# Side-chain replacements in a nanobody against a CheY-like protein

The starting design was a 115-residue nanobody, modelled against a largely helical face of a CheY-like chemotaxis protein from Povalibacter.

Target sequence: MKVLIIDDHAPTRALISTWIRSLATEVREISNGRDGLSVCATFKPDIVTLDLRMRLMDGFDTLQALRAQYPDLHVVIVTQADFPDLRRKAAELGAAFFIPKDELRMLRWYLERELQRRSASVG

Starting nanobody: QVQLQESGGGLVQAGGSLRLSCAVSGITFSDYNMYWYRQAPGKQRELVAIIFTDGYTGYADSAKGRFTISRDNTKNTVYLQMDNLKPEDTAVYYCNARDVEDNYWGQGTQVTVSS

Residues are numbered sequentially along each chain, without an antibody numbering scheme. At the centre of the interface, the binder's Tyr35, Leu47, Ile50 and Phe52 covered a hydrophobic patch formed by target Phe97, Met106, Trp109 and Tyr110. CDR2 also lay along the helix bearing target Arg113, while CDR3 reached the helix bearing target Arg87 and Arg88.

All structures and outcomes described here were computed, and none was confirmed by experiment. Each mutant was compared with the baseline, the best design up to that point.

## 1. E101R

The binder's Glu101, in CDR3, lay against target Arg88 and formed a salt bridge with it. With arginine in its place, predicted affinity was higher, and E101R entered the baseline. Arg101 lost the bridge but packed against both Arg88 and Ala91 of the target, and binder Asn103 gained contact with target Arg87. The broader packing may have outweighed the lost charge pair.

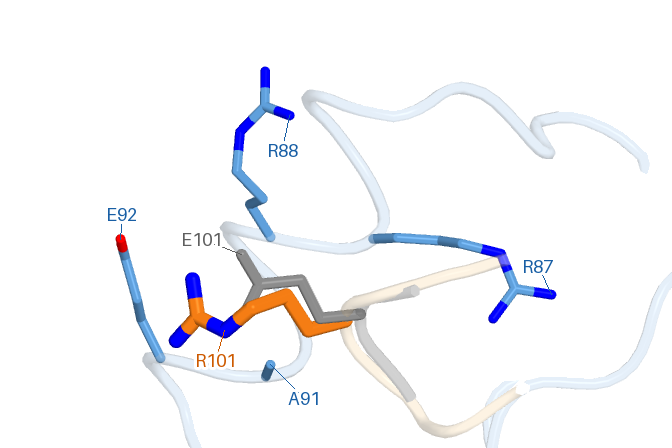
E101R beside target Arg87, Arg88, Ala91 and Glu92, with the old side chain gray, the new one orange and target residues blue. In every panel, a dashed line is a polar contact in that particular model; a bond that most other predictions lack is treated as absent in the text.

## 2. Y56D

Tyr56, in CDR2, rested on target Glu112, Arg113 and Gln116, hydrogen bonding to the first. The aspartate mutant was predicted to bind far more weakly and was discarded. It could not be placed reliably on the target, although repulsion between the new carboxylate and target Glu112 is a plausible cause.

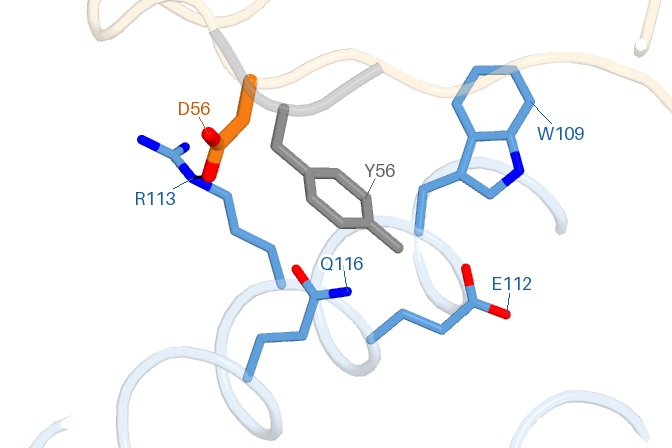
Y56D with target Trp109, Glu112, Arg113 and Gln116.

## 3. D99T

Asp99, in CDR3, was joined to target Arg87 by a backbone hydrogen bond. Its replacement by threonine was computed to be favorable and was carried forward. The same bond persisted, so the contacts do not explain the gain; a β-branched residue may have steadied the loop.

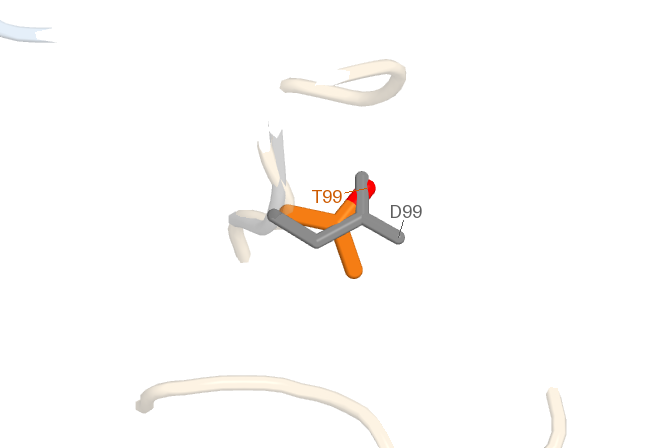
D99T, with no target residue near enough to be drawn.

## 4. R98Q

The binder's Arg98, in CDR3, formed a salt bridge with target Glu103 but sat near the like charge of target Arg87. Glutamine left predicted affinity about the same and was not kept. It hydrogen bonded to Arg87, while the bridge and binder Tyr37's contacts with Glu103 disappeared. Gains and losses probably cancelled.

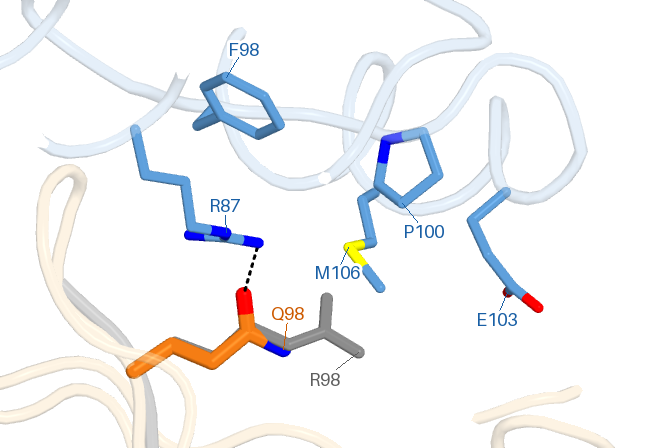
R98Q among target Arg87, Phe98, Pro100, Glu103 and Met106.

## 5. Y56G

Glycine removed the side chain with which binder Tyr56 covered target Glu112, Arg113 and Gln116. Predicted affinity was much lower, and tyrosine stayed. Gly56 held no stable contact with the target. Beyond the lost packing, glycine's backbone freedom may have loosened CDR2.

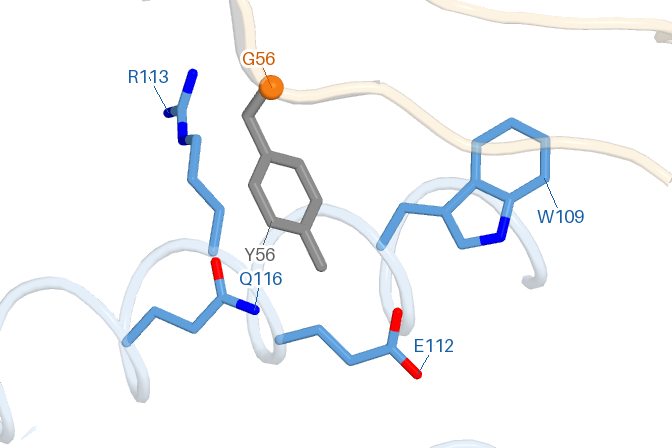
Y56G beside target Trp109, Glu112, Arg113 and Gln116.

## 6. T53W

Thr53, in CDR2, only grazed target Arg113. Tryptophan here was predicted to be very harmful and was rejected. No dependable binding arrangement emerged, so the cause is uncertain, but the large indole may not have fitted beside the target helix.

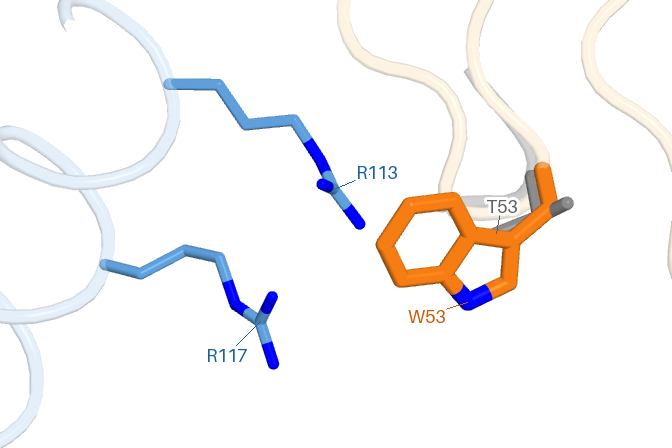
T53W laid onto the baseline's pose, with target Arg113 and Arg117.

## 7. T53Y

Binder Thr53, at the fringe of target Arg113, was next changed to tyrosine. The replacement was computed to be strongly unfavorable, leaving the baseline unchanged. Tyr53 did hydrogen bond to Arg113, so its contacts do not account for the loss. Accommodating an aromatic ring may have distorted the loop.

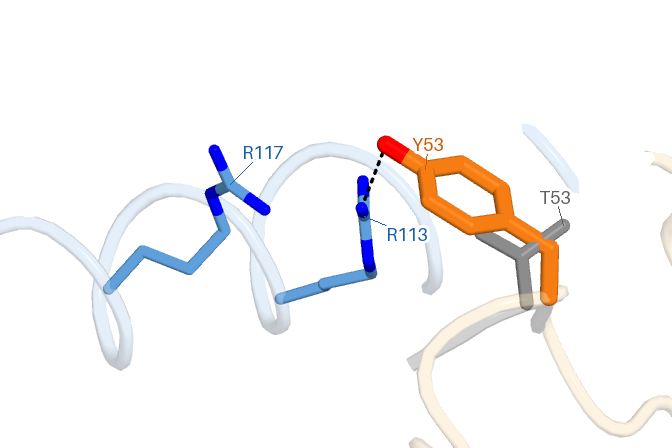
T53Y near target Arg113 and Arg117.

## 8. D54F

Asp54, in CDR2, packed against target Arg113 in a salt bridge. With phenylalanine there, the nanobody was predicted to bind much more weakly, and aspartate was retained. The mutant's position on the target was uncertain. A bulky nonpolar ring, unable to accept ordinary hydrogen bonds, probably suited this arginine-rich edge poorly.

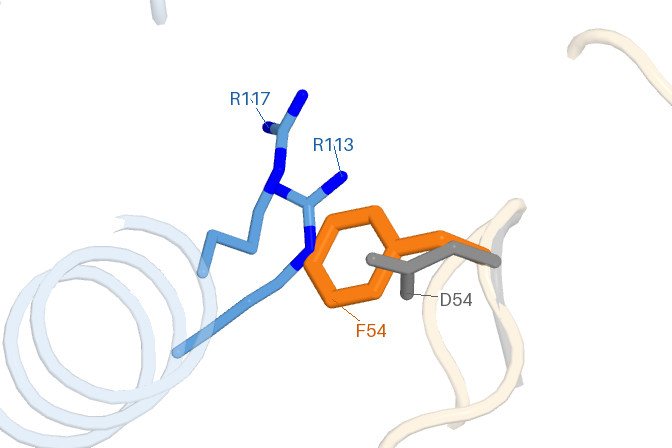
D54F superimposed on the baseline's pose, with target Arg113 and Arg117.

## 9. Y35I

Tyr35, in CDR1, leaned on target Met106. The isoleucine mutant was predicted to bind more tightly and became the baseline, which now held E101R, D99T and Y35I. Ile35 touched the same methionine, so no new partner explains the gain. A smaller, β-branched side chain may have fitted this central position more easily.

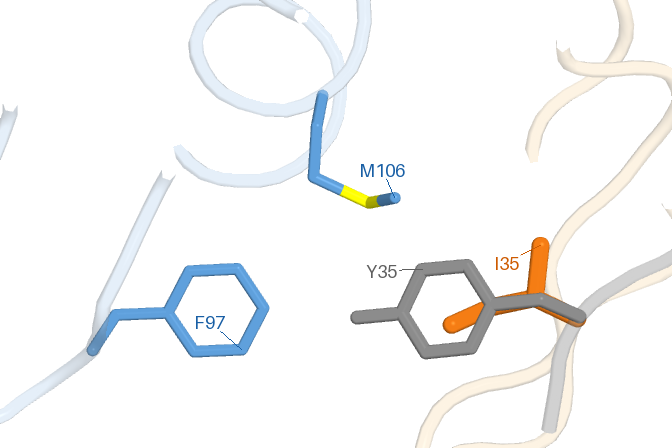
Y35I with target Phe97 and Met106.

## 10. Y56F

Phenylalanine removed only the hydroxyl from binder Tyr56, which lay across target Glu112, Arg113 and Gln116. The replacement was predicted to be harmless but offered no gain and was not adopted. The ring kept the same partners, suggesting that the hydroxyl contributed little.

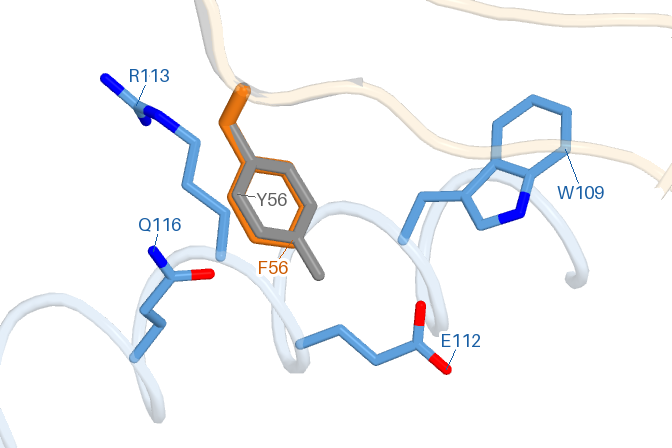
Y56F alongside target Trp109, Glu112, Arg113 and Gln116.

## 11. I50T

Ile50, in CDR2, sat against target Trp109. Changing it to threonine was computed to be roughly neutral, and isoleucine remained. Thr50 touched target Met106 as well as Trp109, which perhaps compensated for its smaller hydrophobic surface.

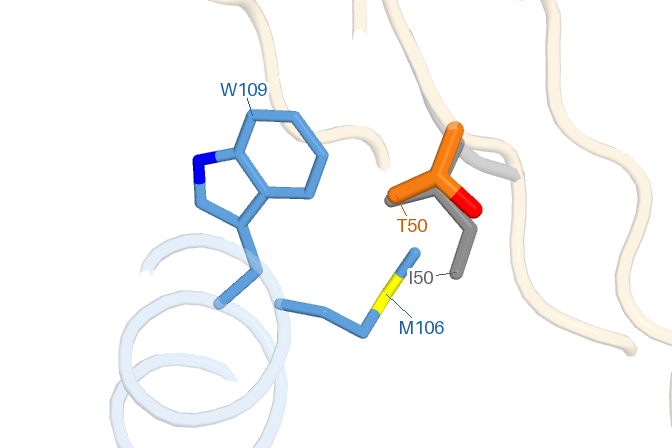
I50T beside target Met106 and Trp109.

## 12. T53I

Isoleucine replaced binder Thr53, which made marginal contact with target Arg113. Predicted affinity hardly moved, and the baseline stood. Ile53 brushed Arg113 just as lightly. Together with the aromatic mutants, this suggests that compact shape mattered more here than polarity.

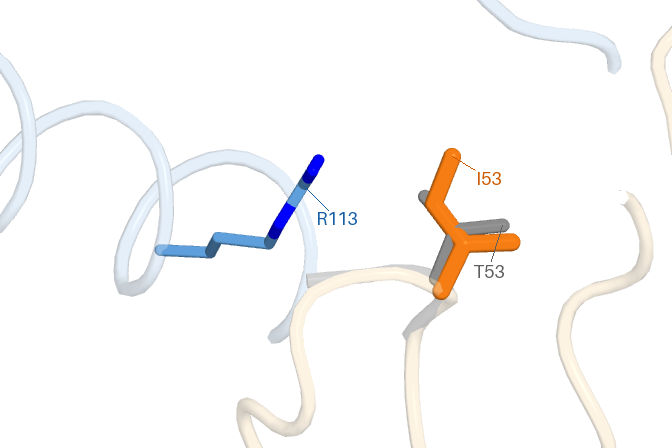
T53I next to target Arg113.

## 13. R101K

The binder's Arg101, lying against target Arg88 and Ala91, was exchanged for lysine. This mutant was predicted to bind about as tightly, so arginine was kept. Lys101 touched Arg88 but no longer Ala91. The earlier gain may therefore have owed more to replacing glutamate with a long basic residue than to that alanine contact.

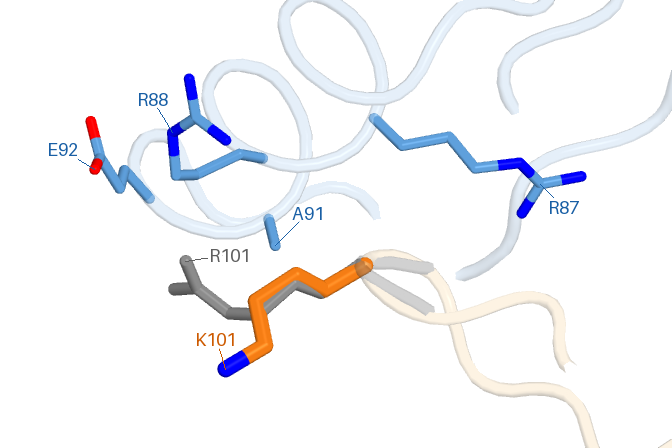
R101K with target Arg87, Arg88, Ala91 and Glu92.

## 14. D54Q

Glutamine removed the charge through which binder Asp54 paired with target Arg113. The computed effect was neutral, and the replacement was set aside. Gln54 hydrogen bonded to Arg113, while binder Tyr56 lost contact with target Glu112. An uncharged polar partner apparently could stand in for the salt bridge.

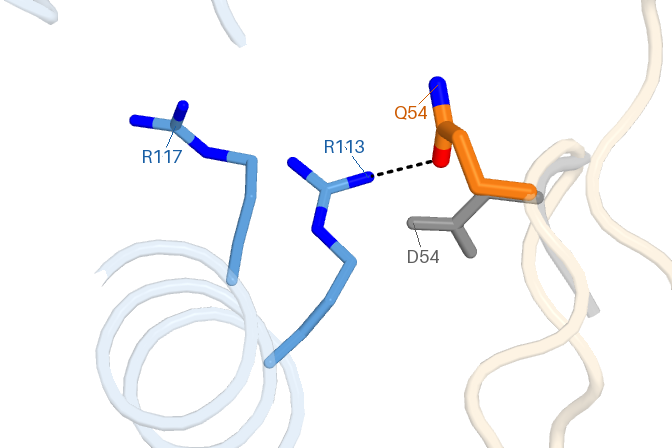
D54Q near target Arg113 and Arg117.

## 15. V100W

Val100, in CDR3, nestled among target Ala90, Ala91, Ala95, Phe97 and Phe98, with a backbone hydrogen bond to target Arg87. Tryptophan gave far lower predicted affinity and was rejected. Trp100 reached only Ala91. Binder Phe52 also lost target Phe97, and binder Arg101 lost target Arg88 and Ala91. The indole was probably too large for the hollow and pushed neighbouring residues away.

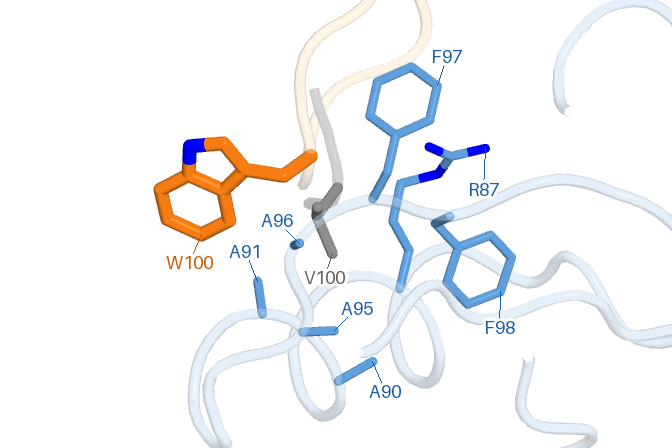
V100W among target Arg87, Ala90, Ala91, Ala95, Ala96, Phe97 and Phe98.

## 16. Y56S

Binder Tyr56, spanning target Glu112, Arg113 and Gln116, was shortened to serine. Predicted affinity was similar, and the baseline was retained. Ser56 touched only Arg113, and binder Asp54 left that residue to form a salt bridge with target Arg117. The ring thus seemed dispensable, consistent with glycine's penalty arising from flexibility and aspartate's from charge.

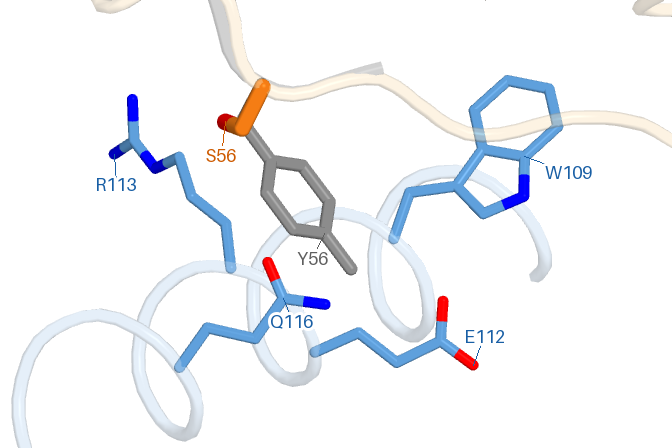
Y56S with target Trp109, Glu112, Arg113 and Gln116.

## 17. N103R

The binder's Asn103, in CDR3, rested against target Arg87. Arginine was predicted to be neither helpful nor harmful and was not carried forward. It formed a salt bridge with target Asp82 and a hydrogen bond to the backbone of target Phe98, but packed beside the like charge of Arg87. Binder Thr99 and Val100 lost their backbone bonds to Arg87, while binder Arg101 gained one. The rearrangement seems to have cost as much as it supplied.

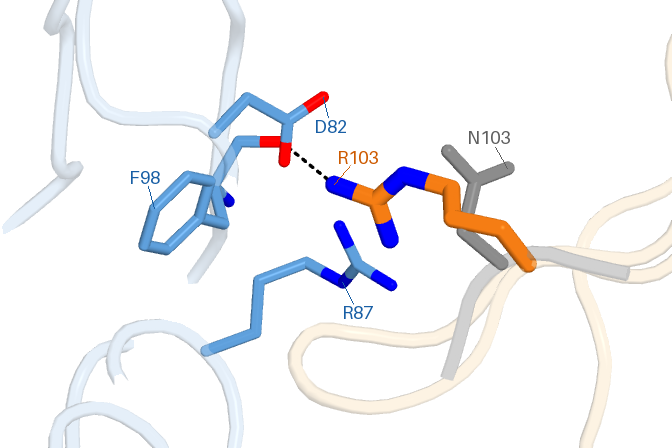
N103R beside target Asp82, Arg87 and Phe98.

## 18. N103Y

Tyrosine was then placed where binder Asn103 met target Arg87. The mutant was predicted to bind about as well, and asparagine stayed. Tyr103 preserved that contact, and binder Tyr59 gained a backbone hydrogen bond to target Trp109. This position appeared to have room for varied side chains.

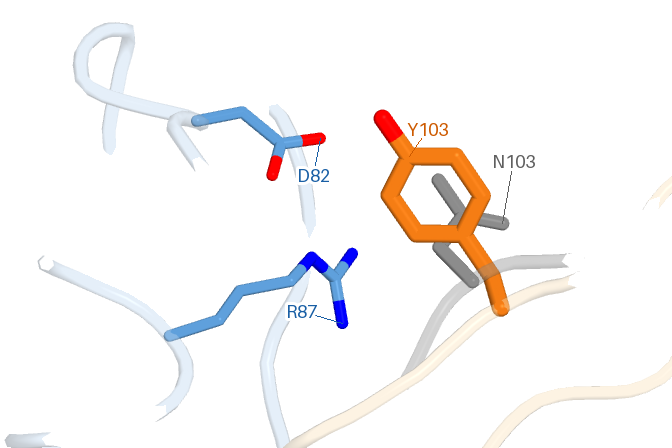
N103Y with target Asp82 and Arg87.

## 19. I35T

Binder Ile35, in contact with target Met106, was changed to threonine. Predicted affinity was essentially unchanged, and isoleucine was retained. Thr35 scarcely reached the methionine, suggesting that the earlier benefit came more from removing tyrosine's bulk than from close hydrophobic packing.

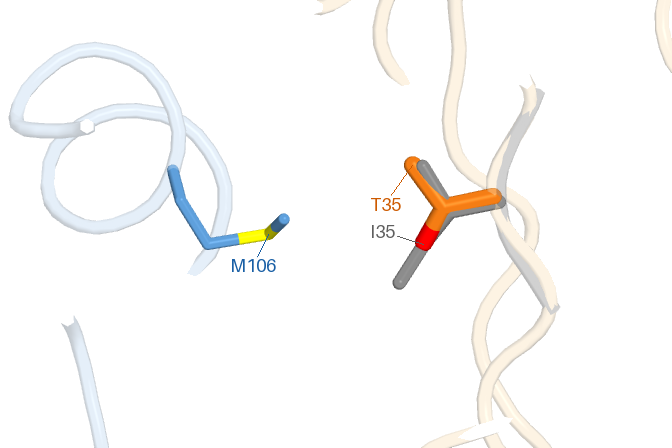
I35T near target Met106.

## The final design and the target's preferences

The best design combined Y35I, D99T and E101R. It was predicted to bind far more tightly than the starting nanobody, with a confidently modelled interface.

Final nanobody: QVQLQESGGGLVQAGGSLRLSCAVSGITFSDYNMIWYRQAPGKQRELVAIIFTDGYTGYADSAKGRFTISRDNTKNTVYLQMDNLKPEDTAVYYCNARTVRDNYWGQGTQVTVSS

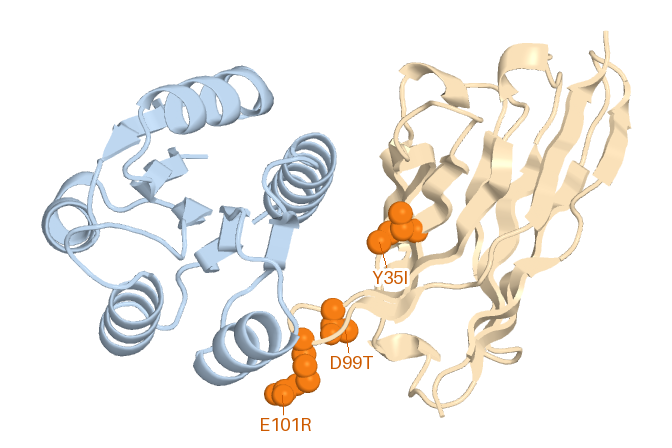
The final complex, with the target pale blue, the binder pale orange and side chains that differ from the start as orange spheres.

In the final model, binder Ile35, Leu47, Ile50 and Phe52 covered the hydrophobic patch around target Met106 and Trp109, while binder Val100 filled the alanine-lined hollow. Binder Tyr37 and Arg98 engaged target Glu103, and binder Asp61 paired with target Arg105. The binder's Tyr37, Leu47, Phe52 and Asp61 were never replaced, so their importance is inferred from contacts alone.

On the binder, the predictions favored a compact β-branched residue at 35, threonine over aspartate at 99, a small hydrophobic side chain at 100 and a long basic one at 101. In CDR2, they favored a compact residue at 53, a polar partner for target Arg113 at 54, and tyrosine, phenylalanine or serine at 56. Positions 50, 98 and 103 tolerated the replacements tried without benefiting. The predictions weighed heavily against aromatic bulk at 53, 54 and 100, and against aspartate or glycine at 56. Overall, they appeared to reward side chains that fitted the available space more consistently than added hydrogen bonds or salt bridges.